Client: What surface of the target does this nanobody cover?

Consultant: The target is a bacterial acetyltransferase, and the nanobody covers a helical face of mixed hydrophobic and acidic residues, along with neighbouring strands and loops.

Client: Here is the target sequence: MVISIRRSRHEEGEELVAIWCRSVDATHDFLSAEYRAELEELVRSFLPEAPLWVAVNERDRPVGFMLLSGQHMDALFIDPDVRGCGVGRMLVKHALSMAPELTTNVNEQNEQAVGFYKKVGFKVTGRSEVDDLGKPYPLLNLAYVGDNADICTRRNSS

And the starting nanobody: AVQLQASGGGFVQPGGSLRLSCAASGFTFRIYLMGWFRQAPGKEREFVSAISPKGTYTYYADSVKGRFTISRDNSKNTVYLQMNSLRAEDTATYYCAAMIVLGPGTSRVQYWGQGTQVTVSS

Predicted structure:
Amino acid sequence: MVISIRRSRHEEGEELVAIWCRSVDATHDFLSAEYRAELEELVRSFLPEAPLWVAVNERDRPVGFMLLSGQHMDALFIDPDVRGCGVGRMLVKHALSMAPELTTNVNEQNEQAVGFYKKVGFKVTGRSEVDDLGKPYPLLNLAYVGDNADICTRRNSS
Amino acid sequence: AVQLQASGGGFVQPGGSLRLSCAASGFTFRIYLMGWFRQAPGKEREFVSAISPKGTYTYYADSVKGRFTISRDNSKNTVYLQMNSLRAEDTATYYCAAMIVLGPGTSRVQYWGQGTQVTVSS
């Protein structure tokens, strides 16, 4: 599978929401049904107009996306049907090319995503017991420190 | 340029009411979760209230539930905070905010307003 990365298009909004829904439903069974519905409404309002980076297959169809704001990756969602194909690593690498001091957050209860971020070079830098809306879903704060932290002095020696 | 201009603050006696307004420009207002935060002298900034893009969901800090009501008018790019039964502890600078919420654990304030002072004096 050949994956490329480009900016999202407005007409892809429903397709991106579908990726969000499938991804969240596969990895976030700890959410209450009420909160899941609230989040979907917020996401449907925002995603069609958000300035996203989208991973697309050979048919130019989205299979994952992320939002980057300065040095912070606000979101990373991968279609579970292409999980294990390296799409998440490619989106993170793309973000690092623009934001070398990359940070993000993840629900502590999303063990799969926590494991992913640690494997690609993030470390935990903090923790919050609640999110900004006061919901009882603890967050881990993450900062990238992997091979990119060594690139300036260590790429040729390793 | 993004602007969030809060107004409607002032001096009021305990038990009184004020209505704050926050006019937005420079971004697509209707897709953001809009909120109010406040900061009293010597304290950290704290969450007060938020409202979803369509107004379906509203959120309130426990200290203001039943006294404050958030609303929005997407045709005017404006968010409001009706503050009733004001108390001395509500004295603070009130800031409106445009927030991104893209999924579990992904909320953050993207744009802050300048703030408006509310003083409740007994």
């Amino acid at each position: 599978m050949v994956i490329s990365i480009r900016r999202s298009r407005h007409e892809e909004g429903e397709e991106l929401v579908a990726i969000w829904c499938r991804s969240v439903d596969a990895t976030h069974d700890f959410l209450s049904a009420e909160y899941r519905a609230e989040l979907e409404e917020l996401v449907r309002s925002f995603l069609p107009e958000a300035p996203l980076w989208v991973a697309v297959n050979e048919r130019d169809r989205p299979v994952g996306f992320m939002l980057l704001s300065g040095q912070h990756m606000d979101a990373l969602f991968i279609d579970p049907d292409v999980r294990g194909c390296g799409v998440g690593r490619m989106l993170v690498k793309h973000a690092l090319s623009m934001a070398p001091e990359l940070t993000t957050n993840v629900n502590e209860q999303n063990e799969q995503a926590v494991g992913f971020y640690k494997k690609v070079g993030f470390k935990v830098t903090g923790r919050s017991e609640v999110d900004d809306l006061g919901k009882p879903y603890p967050l881990l704060n993450l900062a990238y420190v992997g091979d990119n932290a060594d690139i300036c002095t260590r790429r040729n020696s390793s | 340029a993004v602007q969030l201009q809060a107004s409607g603050g002032g001096f009021v006696q305990p038990g009184g009411s004020l209505r704050l307004s926050c006019a937005a420009s420079g971004f697509t207002f209707r897709i953001y979760l809009m909120g109010w935060f406040r900061q009293a002298p010597g304290k950290e900034r704290e969450f007060v209230s938020a409202i979803s893009p369509k107004g379906t969901y509203t959120y309130y800090a426990d200290s203001v539930k039943g006294r404050f009501t958030i609303s929005r008018d997407n045709s005017k790019n404006t968010v409001y905070l009706q503050m009733n039964s004001l108390r001395a502890e509500d004295t603070a600078t009130y800031y409106c905010a445009a927030m991104i919420v893209l999924g579990p654990g992904t909320s953050r304030v993207q744009y802050w307003g300048q703030g408006t002072q509310v003083t409740v004096s007994s």

Consultant: Numbering runs sequentially along each chain, without an antibody scheme. All structures and outcomes here are computed, so a prediction, not an experiment, decides each verdict.

Client: What does the binder substitution Gly105Glu do in CDR3?

Consultant: Predicted affinity rises, and this mutant becomes the best design so far. Glycine only grazes the target's Asn107 and Leu139, whereas glutamate hydrogen bonds to the target's His28 and rests against its Val106. The side chain probably fills unused space while finding a polar partner.

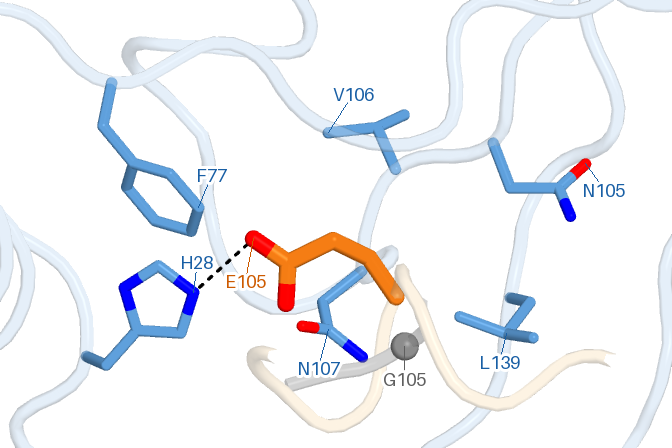
Gly105Glu near target His28, Val106 and Asn107, with the old side chain gray, the new one orange and target residues blue. These views use one predicted model apiece and draw its polar contacts as dashes; the discussion ignores those that don't recur across predictions.

Client: Building on that, what about Leu102Phe in CDR3?

Consultant: It is expected to hurt, so leucine stays. The backbone hydrogen bond to target Trp20 survives, and the ring gives up leucine's contact with target Val43 while reaching target Leu67, Ala75 and Phe77. Binder Phe47 and Met99 lose their hold on target Leu133, suggesting that fitting the ring costs packing elsewhere.

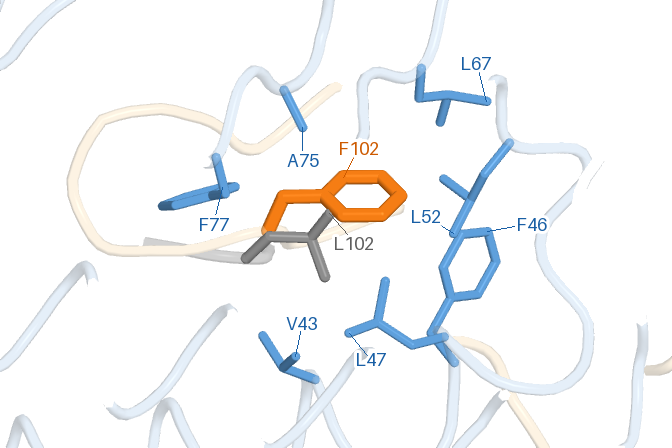
Leu102Phe among target Phe46, Leu47, Leu67, Ala75 and Phe77.

Client: And Arg108Tyr, further along that loop?

Consultant: The modelled interaction gets weaker. Arginine forms a salt bridge with target Asp74, while tyrosine merely lies against that residue and target Ser69. Losing the charge pair is the likely cost, and arginine is retained.

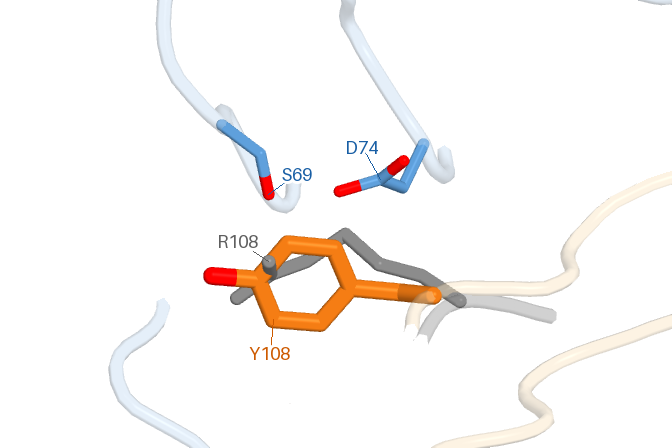
Arg108Tyr beside target Ser69 and Asp74, with the old binder laid onto the new pose.

Client: How does Ile31Thr + Met99Asn + Glu105Gly + Gln110Lys fare?

Consultant: This mutant ranks lower and is dropped. In CDR1, threonine gives up isoleucine's packing against target Ser45 and Phe46. In CDR3, position 99 lets go of target Asp132 and Leu133, while positions 105 and 110 lose their hydrogen bonds to target His28 and Ser69, respectively. The blame cannot be pinned on any one substitution.

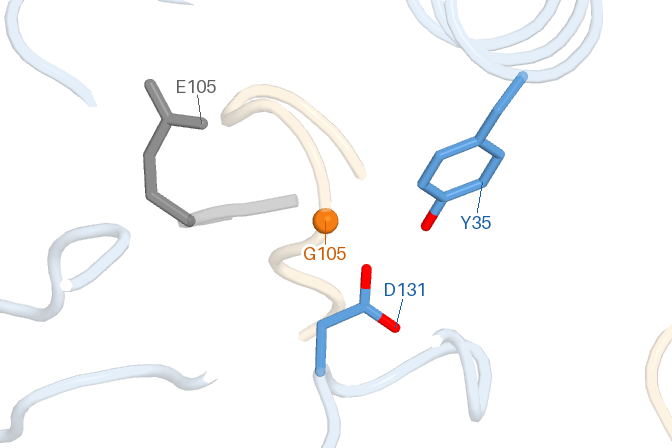
Glu105Gly with target Tyr35 and Asp131, the old binder overlaid on the new pose.

Client: What about Tyr32Asn + Thr56Arg + Leu102Phe + Thr106Asn?

Consultant: The modelled interaction gets stronger, and all four are carried forward. In CDR2, Arg56 turns a hydrogen bond with target Glu41 into a salt bridge. In CDR3, Asn106 trades threonine's bond to the target's Asp74 backbone for hydrogen bonds to its His72 and Asn105. Binder Asn32, in CDR1, loses tyrosine's contact with target Phe46, while binder Phe102 sits against target Phe46, Leu67 and Asp74. Since Leu102Phe alone ranks lower, the new polar contacts may outweigh it or change how the ring fits.

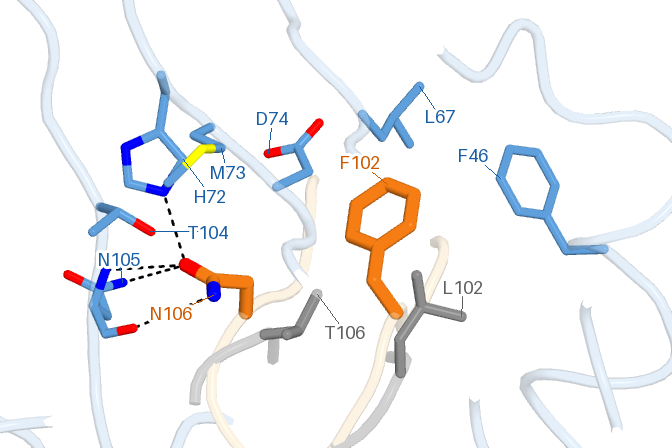
Leu102Phe and Thr106Asn with target Phe46, Leu67, His72, Asp74 and Asn105.

Client: What happens with Ser52Asp in CDR2?

Consultant: It ranks higher and joins the best design so far. Serine and aspartate both just brush target Leu42, so the contacts do not explain the gain.

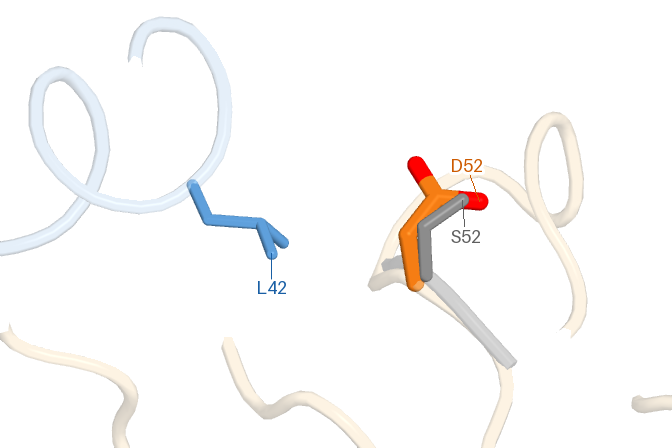
Ser52Asp near target Leu42.

Client: And Tyr57Phe, in the same loop?

Consultant: Predicted affinity is about the same, so tyrosine stays. Either ring lies against target Glu38, and phenylalanine also meets target Glu41. The hydroxyl appears to contribute little.

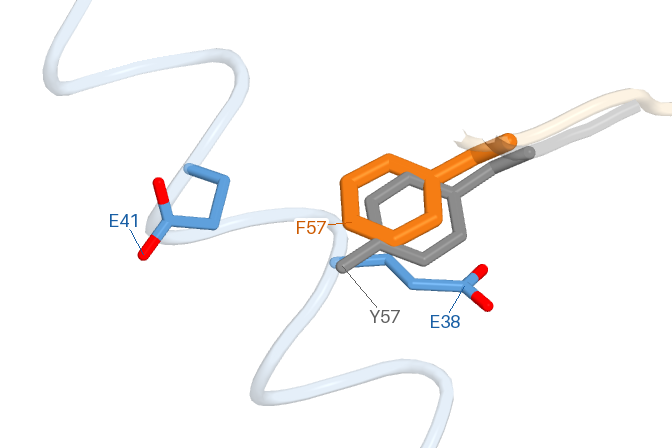
Tyr57Phe beside target Glu38 and Glu41.

Client: Back in CDR3, what does Asn106His do?

Consultant: Predicted affinity falls, and asparagine is kept. Histidine still bonds to the backbone of target Asn105, but loses the hydrogen bonds to that residue's side chain and to target His72. A compact amide, able to both donate and accept, seems to match these partners better than a ring.

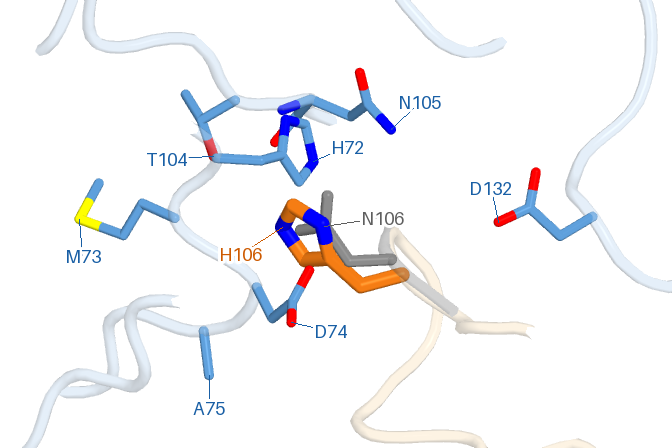
Asn106His among target His72, Asp74, Thr104 and Asn105.

Client: How about Met99Ile, at the start of CDR3?

Consultant: The ranking hardly moves, and methionine remains. In this design neither side chain has a lasting contact with the target, which may be why the swap is tolerated.

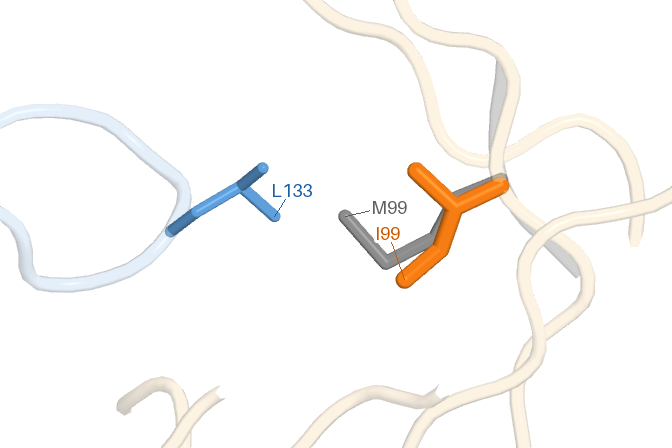
Met99Ile near target Leu133.

Client: What does Glu105Gly do on its own?

Consultant: Predicted affinity falls sharply, so glutamate stays. Glycine loses the hydrogen bond to target His28 and the packing along target Asn105, Val106 and Asn107, leaving only glancing contacts. Binder Asn106 also loses its bond to target His72, so the glutamate probably helps position its neighbour too.

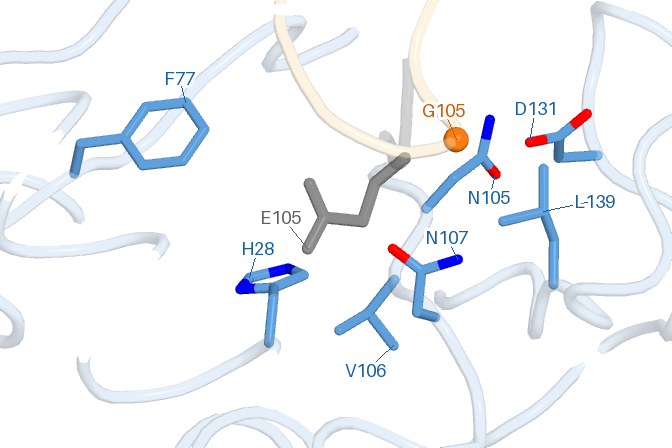
Glu105Gly with target His28, Asn105, Val106 and Asn107.

Client: What about Pro53Asn in CDR2?

Consultant: The modelled interaction is essentially unchanged, and proline stays. A faint contact with target Leu42 gives way to an equally faint one with target Ser45, so little seems to be at stake here.

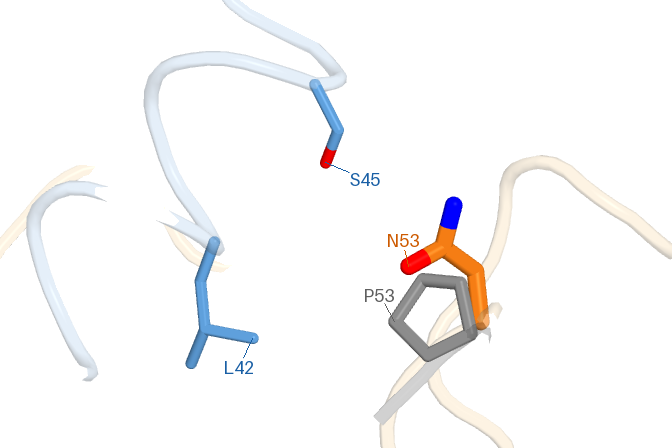
Pro53Asn near target Leu42 and Ser45.

Client: And Tyr57His + Tyr59Phe + Val101Pro + Gly103Tyr, across CDR2 and CDR3?

Consultant: That mutant ranks far lower and is set aside. His57 shifts from target Glu38 to Glu41, and Phe59 lacks the hydroxyl that bonds to Glu38. Pro101 leaves target Leu42 and Leu133 for Phe46, while Tyr103 puts a ring against target Asp132 and Leu133 in place of a glycine that scarcely meets the target. Binder Arg56 loses its salt bridge, and binder Phe102 its backbone bond to target Trp20. Proline and the added bulk may reshape CDR3, though neither is tested alone.

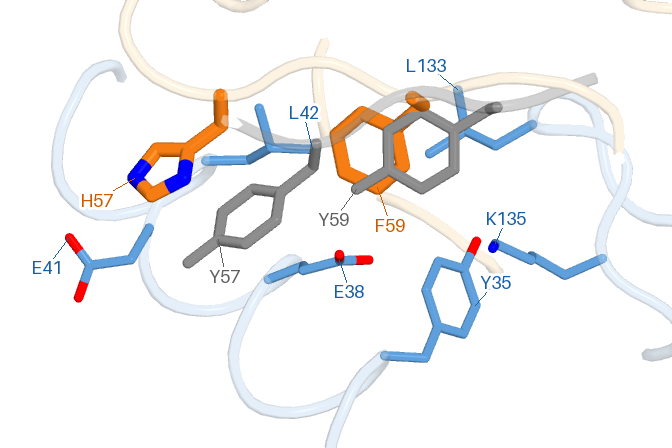
Tyr59Phe and Tyr57His with target Tyr35, Glu38, Glu41 and Leu133.

Client: How does Tyr59Met + Met99Phe + Glu105Thr + Ser107Lys compare?

Consultant: It is expected to hurt badly, and none of it is kept. Met59 loses the hydrogen bond to target Glu38 and the contacts with target Tyr35 and Lys135. Thr105 still touches target Val106 but no longer bonds to His28, and Phe99, like methionine, finds no steady partner. Lys107 exchanges serine's hydrogen bonds to target Asp132 for a salt bridge with Asp131, which apparently cannot offset the combined losses.

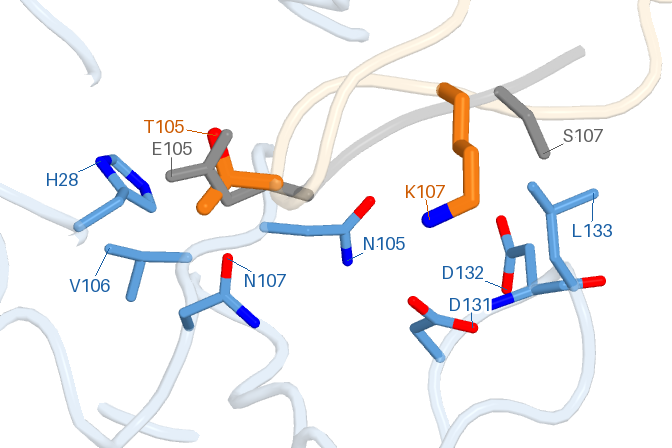
Glu105Thr and Ser107Lys with target His28, Val106, Asp131 and Asp132.

Client: What does Arg56Thr + Phe102Leu + Glu105Gly + Asn106Thr do?

Consultant: The modelled interaction gets much weaker, so these reversions are discarded. Leu102 keeps the backbone bond to target Trp20, but Thr56 loses the salt bridge to target Glu41, Gly105 the hydrogen bond to target His28, and Thr106 those to target His72 and Asn105. Glu105Gly alone causes a large predicted drop, so the share of the others is uncertain.

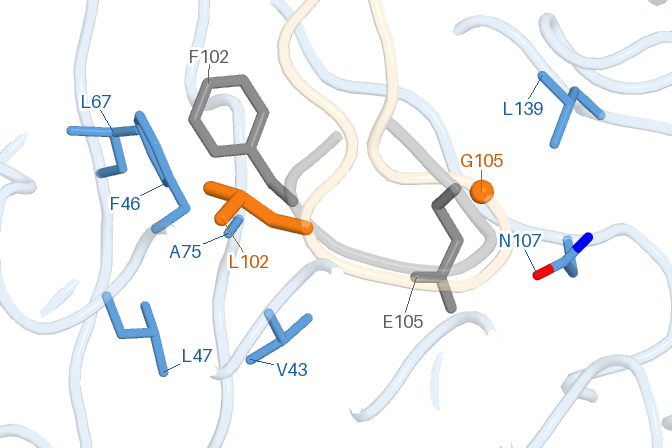
Phe102Leu and Glu105Gly with target Phe46, Leu67, Ala75 and Asn107.

Client: And Leu33Phe + Tyr59Trp + Phe102Leu + Arg108Gln?

Consultant: Predicted affinity falls steeply, and the mutant is not kept. Position 33 in CDR1 still meets target Leu42, and Leu102 still lies against target Phe46 and Leu67. Trp59 retains the bond to target Glu38 but leaves Tyr35 and Lys135. Gln108 bonds to target His72 and Asp132 but forfeits the salt bridge with Asp74. That echoes Arg108Tyr, although the cause is not isolated here.

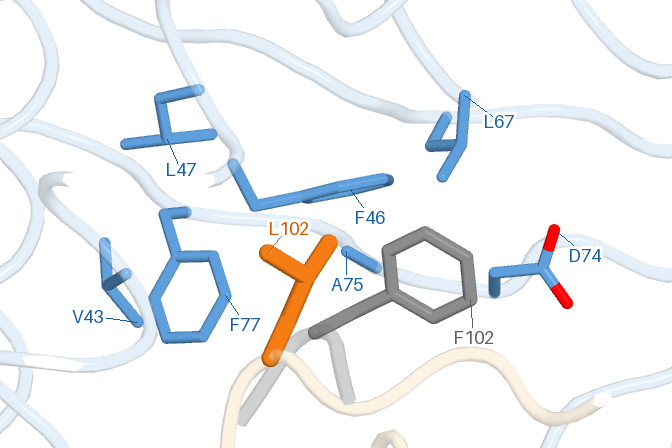
Phe102Leu among target Phe46, Leu47, Leu67 and Ala75.

Client: Which design is best overall?

Consultant: The one carrying Tyr32Asn + Ser52Asp + Thr56Arg + Leu102Phe + Gly105Glu + Thr106Asn. It ranks far higher than the start, and its interface is predicted with confidence. Its sequence is: AVQLQASGGGFVQPGGSLRLSCAASGFTFRINLMGWFRQAPGKEREFVSAIDPKGRYTYYADSVKGRFTISRDNSKNTVYLQMNSLRAEDTATYYCAAMIVFGPENSRVQYWGQGTQVTVSS

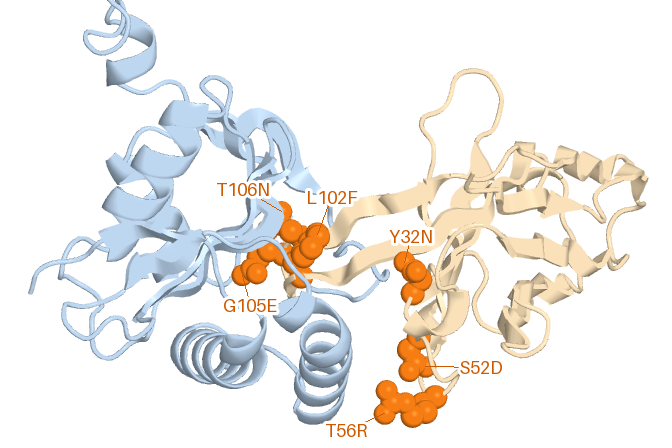
The final complex, with the target pale blue, the binder pale orange and side chains that differ from the start as orange spheres.

Client: So what does this target want from a binder?

Consultant: The predictions favor a CDR3 with well-matched polar side chains: glutamate at 105 for target His28, asparagine at 106 for target His72 and Asn105, and arginine at 108 for target Asp74. Beside them, hydrophobic binder residues at 100 to 102 cover target Leu42, Phe46 and Leu67, though extra bulk at 102 is no gain by itself. In CDR2, Asp52 is favored for unclear reasons, while Arg56 and Tyr59 pair with target Glu41 and Glu38, supported only by combined substitutions. Binder positions 53, 57 and 99 tolerate the single swaps tried. The predictions argue against shrinking position 105, putting histidine at 106 or removing the charge at 108, and suggest caution with proline at 101 together with a bulky ring at 103.